An acidic surface and a greasy one ask for different side chains, and this site on Immunity protein 10 from Pseudomonas presents both. Glutamates and aspartates cluster in and around its loops, while the neighbouring strands carry hydrophobic residues. A binder has to cover the nonpolar surface while accommodating the charges beside it.

Target sequence: MDNKFTAICFNSSREEDALIVGFADSHDEPSEFIILQRSDEIDDQDEDLGQDTYYVEVGSPGVAGYGGLKKVEIFVDKVVFSFVEAYGWVQSLNSVQVNISSSVVESEEIFLALNDVFMGEVTLLRY

Starting design, an 87-residue minibinder: SSERLVRLLRRLAGERDLQILVVTDDVVVGAVKREDGKNAYIIVYRENGIRARYFENSESALAFLRKSKNPALKQAHTYLHFAVAAQ

The predicted pose of the binder on its target:
Amino acid sequence: MDNKFTAICFNSSREEDALIVGFADSHDEPSEFIILQRSDEIDDQDEDLGQDTYYVEVGSPGVAGYGGLKKVEIFVDKVVFSFVEAYGWVQSLNSVQVNISSSVVESEEIFLALNDVFMGEVTLLRY
Amino acid sequence: SSERLVRLLRRLAGERDLQILVVTDDVVVGAVKREDGKNAYIIVYRENGIRARYFENSESALAFLRKSKNPALKQAHTYLHFAVAAQ
């Protein structure tokens, strides 16, 4: 399953002990979104549960979990999130394409934000 | 229904200017102006009854929602995260 939506909102912010980066089709109760999170604290219990990495939530089809991205490709007018095939929480989701105008956010800002979330664990390409 | 949650939110806001940012069946979030002109946040939610929390900034309100194991509060985190970007 390949999902595609147009984002009018990009937000990158720190929430005390986590970095949150998100794309949404609305500022108000979005129906389509993707959020990525990275927590500062990793303990042994988090590591044992596979929660020592980034977290992803996709609004449609409404799935979430830790890890699971194969690569992310940043273009001037879109970002394509490609998932590992048959990865647990990912189920049948293959990709999420976020169309987003450079007037909303520049591709370099997206790259820096996602780089901080992924910390080298995901192939991150900028075209 | 969100009606009881919204009524409590308005009562807790009192005479302060209230901007309602999130409304779901189980969670409402509003921003109110502090005396220094910055926003504070009131979260009213259903969890073993109706509960309310006050936060002096968006970072703390968002962290509270994000860290919860309650699915309704996690959904409200998503909505608030994008709503505050518009402020």

Nothing here was measured: the structures and the effects on binding are all computed predictions. Each trial makes one replacement in the best design so far and is compared with that design.

Q: Binder L62, in helix 2, rests against target E15. What does L62K do?

A: Predicted affinity falls, and the binder cannot be placed reliably on the target. Lysine might look like a natural partner for glutamate, but this spot may be poorly suited to a long, charged side chain. L62 stays.

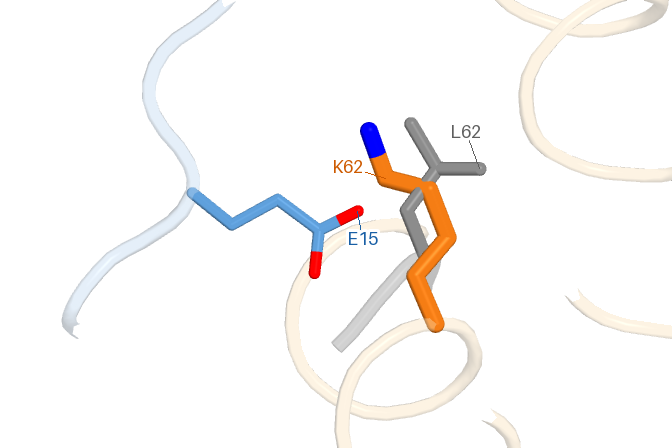
L62K near target E15, with the old side chain in gray, the new one in orange and target residues in blue. These views use one predicted model apiece and draw its polar contacts as dashes; the text counts only contacts that most of the models share.

Q: Binder A40, in strand 3, has no consistent contact with the target. What comes of A40G?

A: It brings a predicted gain and is carried forward. Glycine makes no lasting contact either, so the interface does not explain the result. An indirect effect on the binder's own shape is possible.

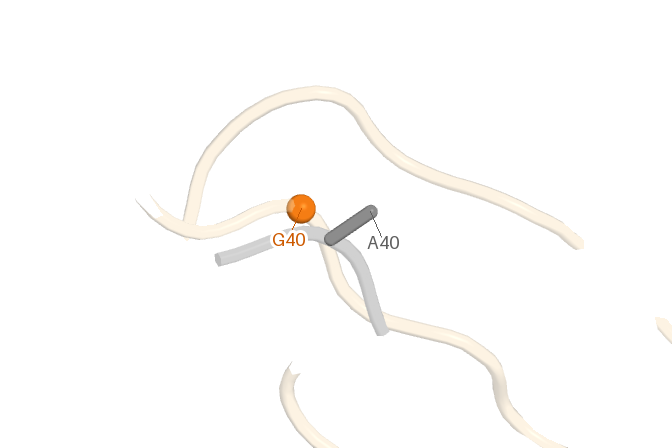
A40G, with no target residue near enough to be drawn.

Q: Binder K67, in helix 2, forms salt bridges with target E16 and D17. How does K67R compare?

A: Predicted affinity is essentially unchanged, and lysine stays. Arginine bridges the same acids, although binder R66 loses its packing against target E15. Either positive side chain appears able to serve this acidic loop.

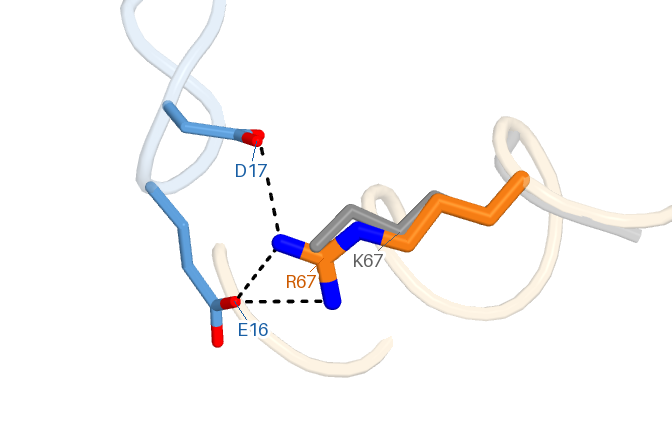
K67R beside target E16 and D17.

Q: Binder A85, in helix 3, lies against target N11. What happens with A85N?

A: The predicted loss is large, and no dependable binding arrangement emerges. Two asparagines can hydrogen bond in principle, but a space that suits alanine's methyl group may be too tight for an amide. A85 is retained.

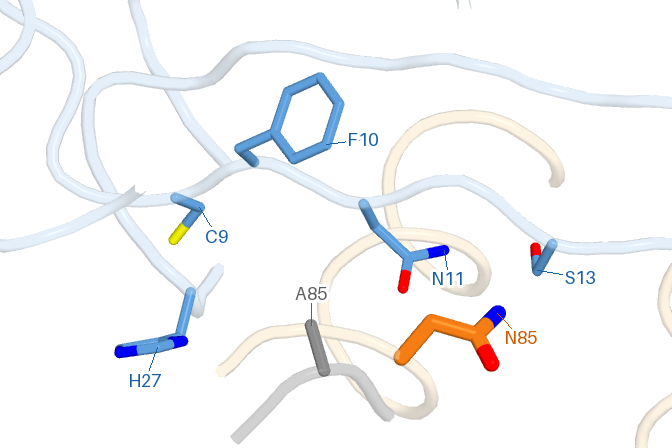
A85N with target C9, F10, N11, S13 and H27.

Q: Binder E59, in helix 2, only grazes target R14, E15 and E16. What is the effect of E59Y?

A: The modelled interaction gets much weaker, and the binder's position becomes uncertain. Such light contacts do not account for so large a change, though a bulky ring might crowd the edge of the site. E59 remains.

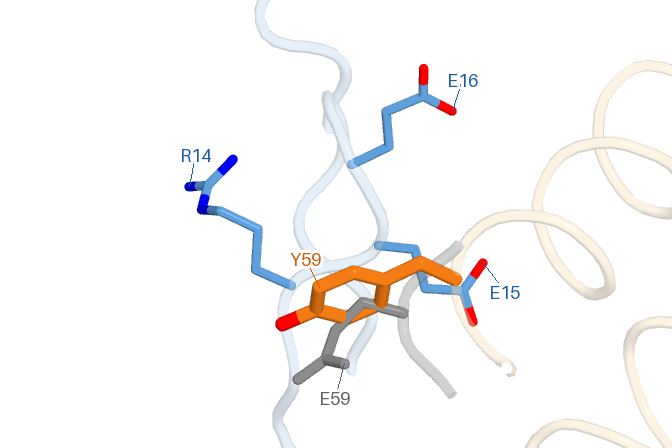
E59Y near target R14, E15 and E16.

Q: What about K67S, at the binder lysine that pairs with target E16 and D17?

A: This is a predicted loss, so it is dropped. Serine holds no steady contact with the target, and the binder sits differently. A short, neutral side chain cannot supply the salt bridges, which probably help to position helix 2.

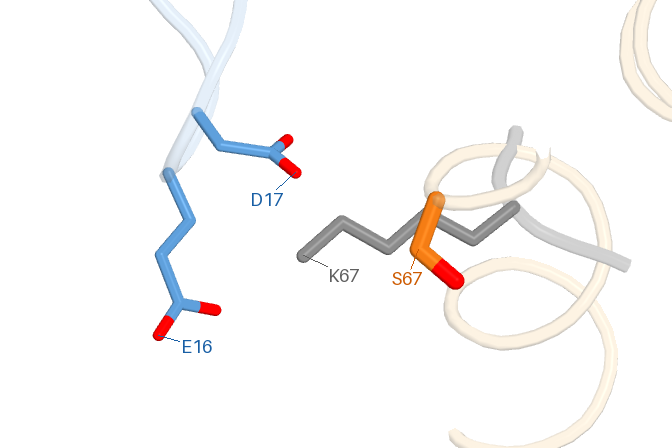
K67S with target E16 and D17.

Q: Binder F82, in helix 3, nestles among target C9, G22, F23, A24, H27, P30, F33 and I35, and its backbone hydrogen bonds to H27. How does F82L fare?

A: Predicted affinity falls. The binder adopts a different pose, in which leucine touches only target P30. Being hydrophobic seems insufficient here, since the pocket probably needs the breadth of a ring to fill it. F82 is kept.

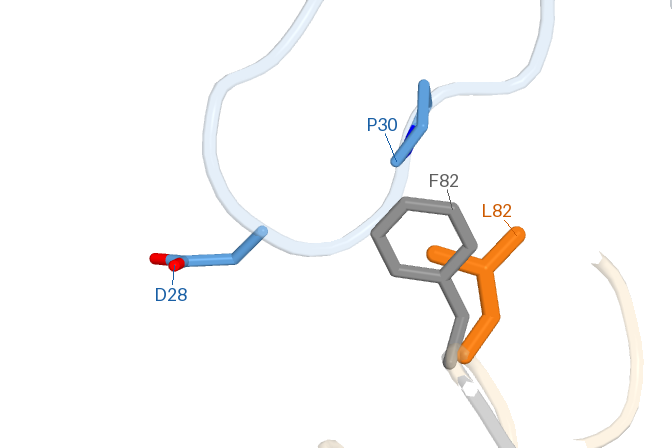
F82L with target D28 and P30, the old binder laid onto the new pose.

Q: Binder T78, in helix 3, sits against target F33 and I35. What follows from T78D?

A: A large predicted loss follows, with no trustworthy placement of the binder. Aspartate would bring a negative charge onto a hydrophobic patch and near target E57, so poor hydration and repulsion are both plausible causes. The replacement is discarded.

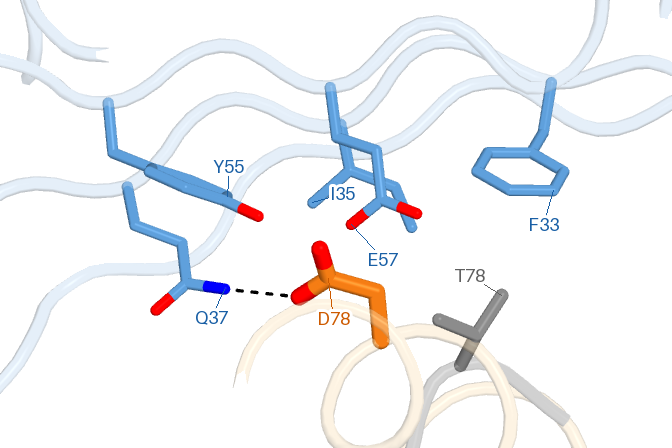
T78D among target F33, I35, Q37, Y55 and E57.

Q: With K67L, leucine takes the place of the binder's partner for target E16 and D17. What results?

A: The modelled interaction gets weaker, and K67 stays. Leucine finds no stable contact with the target. Since serine also loses ground while arginine holds level, positive charge is the likely requirement.

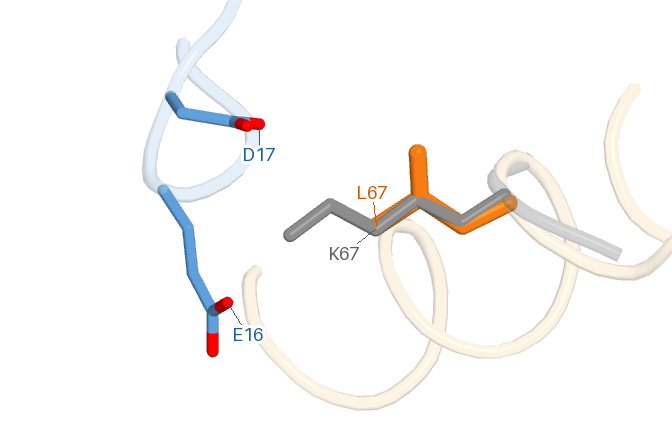
K67L beside target E16 and D17.

Q: Binder T78 touches target F33 and I35. What does T78V change?

A: Predicted affinity rises, and V78 joins G40 in the best design so far. Valine touches the same residues. It has nearly the shape of threonine, with a methyl in place of the hydroxyl, which probably makes it a better match for this nonpolar patch.

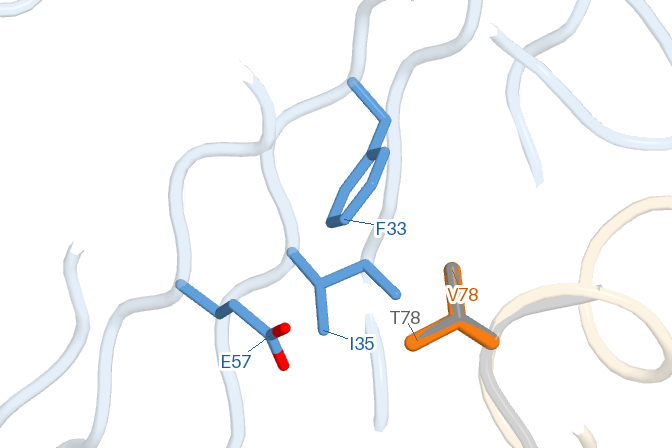
T78V with target F33, I35 and E57.

Q: Binder Y79, in helix 3, leans on target E29 and P30. How does Y79F compare?

A: The modelled interaction is about as strong as before, so tyrosine stays. Phenylalanine keeps both contacts. Elsewhere, binder R66 comes to rest against target Q37, and binder H81 gains a hydrogen bond to target N11. The ring seems to do the work at position 79, with little help from the hydroxyl.

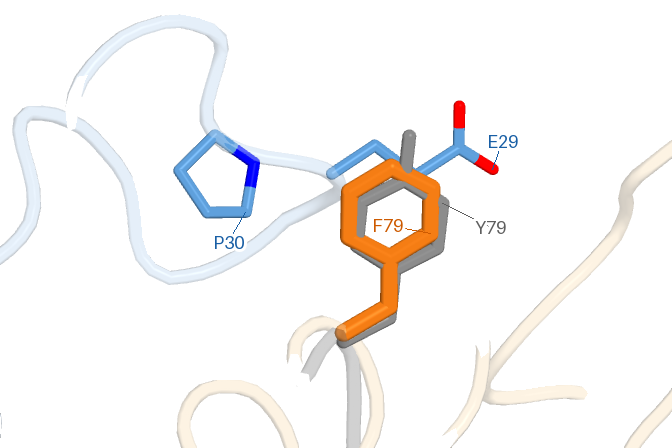
Y79F against target E29 and P30.

Q: Binder V78 now covers target F33 and I35. What happens with V78A?

A: The result is a predicted loss, and valine is retained. Alanine reaches F33 but no longer I35, which suggests that it is too small for the patch. Binder R66 picks up a contact with target Q37, while binder H81 trades its hydrogen bond to the backbone of target N11 for another to the same residue.

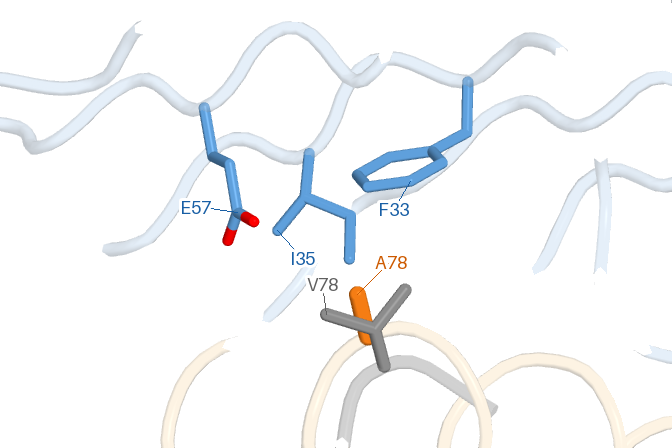
V78A with target F33, I35 and E57.

Q: Binder Y79 rests on target E29 and P30, in an acidic loop. What comes of Y79R?

A: Predicted affinity falls, so Y79 remains. Arginine touches E29 and hydrogen bonds to the backbone of target D28, but forms no salt bridge and leaves P30. Binder F82 also loses P30, and binder H81 loses its bond to the backbone of target N11. A ring against the proline appears more useful than a charge near the acids.

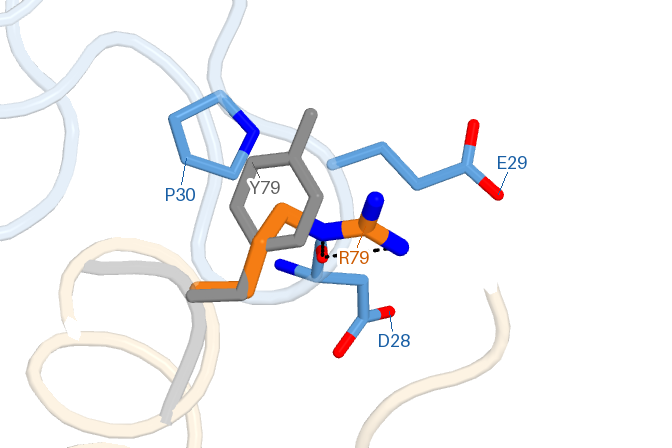
Y79R beside target D28, E29 and P30.

Q: How does V78L fare, where the binder's valine meets target F33 and I35?

A: It weakens the modelled interaction and is set aside. Leucine touches both residues, but binder H81 gives up its hydrogen bond to the backbone of target N11. The longer side chain may nudge helix 3 out of its preferred seat, making valine the closest fit among those tried.

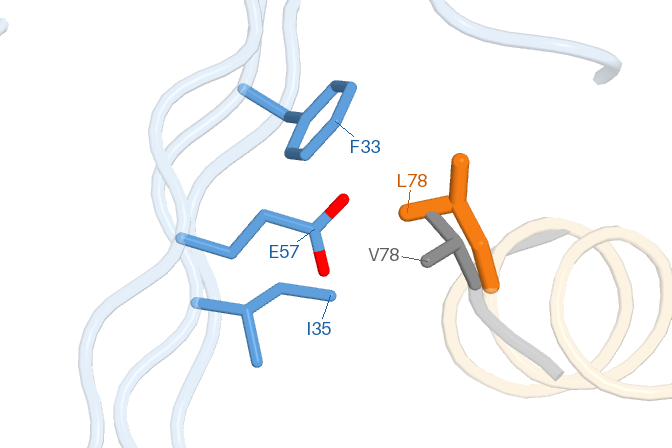
V78L with target F33, I35 and E57.

Q: Binder L62 still lies against target E15. What is the effect of L62E?

A: Predicted affinity falls sharply, and the complex has no well-defined arrangement. Repulsion from E15 may contribute, but lysine also does poorly here, which suggests that charge of either sign is unwelcome. Leucine is kept.

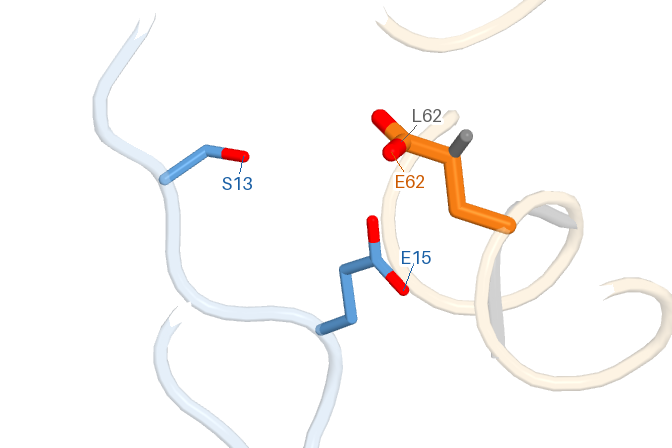
L62E near target S13 and E15, the variant laid onto the earlier design's pose.

Q: And L62T, at the same contact between the binder and target E15?

A: There is no clear predicted gain or loss, and L62 stays. Threonine keeps the contact and adds a hydrogen bond to E15, while binder R66 now touches target I20. The position seems to accept uncharged side chains, with the new bond perhaps offsetting the smaller nonpolar surface.

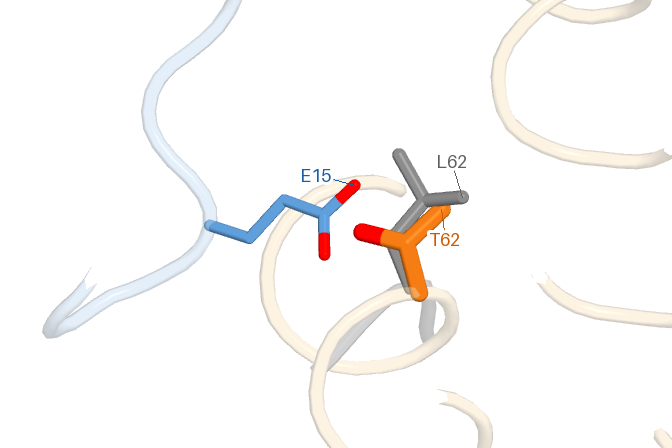
L62T beside target E15.

Q: Binder H81, in helix 3, touches target N11 and I20. It hydrogen bonds to N11 through its own backbone and also bonds to the backbone of N11. What does H81F do?

A: The modelled interaction gets much stronger, and the replacement is carried forward. Phenylalanine gives up the bond to the backbone of N11, but keeps the one made by its own backbone. It still touches N11 and I20 and now reaches target V21 and G22. A larger, nonpolar ring probably covers this strand surface better, helped by the room that a glycine leaves.

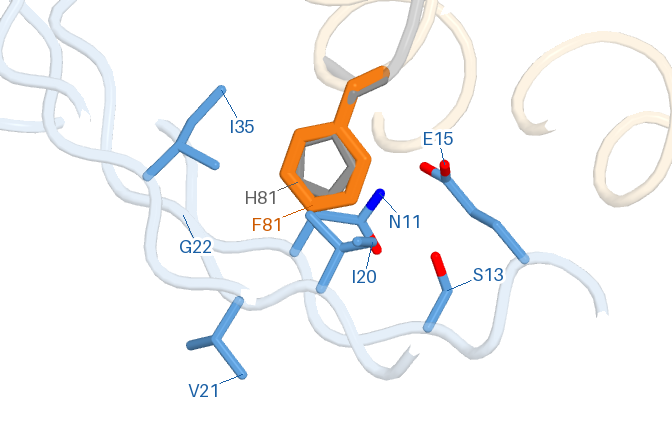
H81F among target N11, S13, E15, I20, V21, G22 and I35.

The best design overall carries A40G, T78V and H81F. It has a confidently modelled interface and a large predicted gain over the start.

Final sequence: SSERLVRLLRRLAGERDLQILVVTDDVVVGAVKREDGKNGYIIVYRENGIRARYFENSESALAFLRKSKNPALKQAHVYLFFAVAAQ

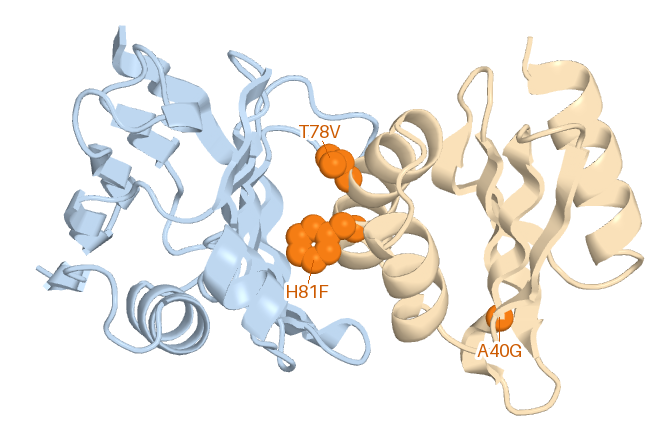
The whole final complex, with the target in pale blue, the binder in pale orange and the side chains that differ from the start as orange spheres.

For this target, the predictions favor a hydrophobic face on binder helix 3. Phenylalanine at 81 covers target I20, V21 and G22, and phenylalanine at 82 fills the pocket lined by target C9, A24, P30, F33 and their neighbours. Position 78 does best with a compact valine against target F33 and I35. Position 79 suits tyrosine or phenylalanine on target P30, and alanine is preferred to asparagine at 85, beside target N11.

On binder helix 2, the predictions favor lysine or arginine at 67 to pair with target E16 and D17. Binder R66 also bridges target E15 and D17, although it was never varied. Position 62 suits an uncharged leucine or threonine. Away from the interface, glycine is favored at 40, for reasons the contacts do not reveal.

The changes to avoid, by these predictions, are a charge at 62, loss of charge at 67, a bulky tyrosine at 59 and removal of the ring at 79 or 82. At 78, an acid or a side chain smaller or larger than valine is disfavored. Even on so acidic a target, positive charge appears useful only where it can form a well-placed salt bridge.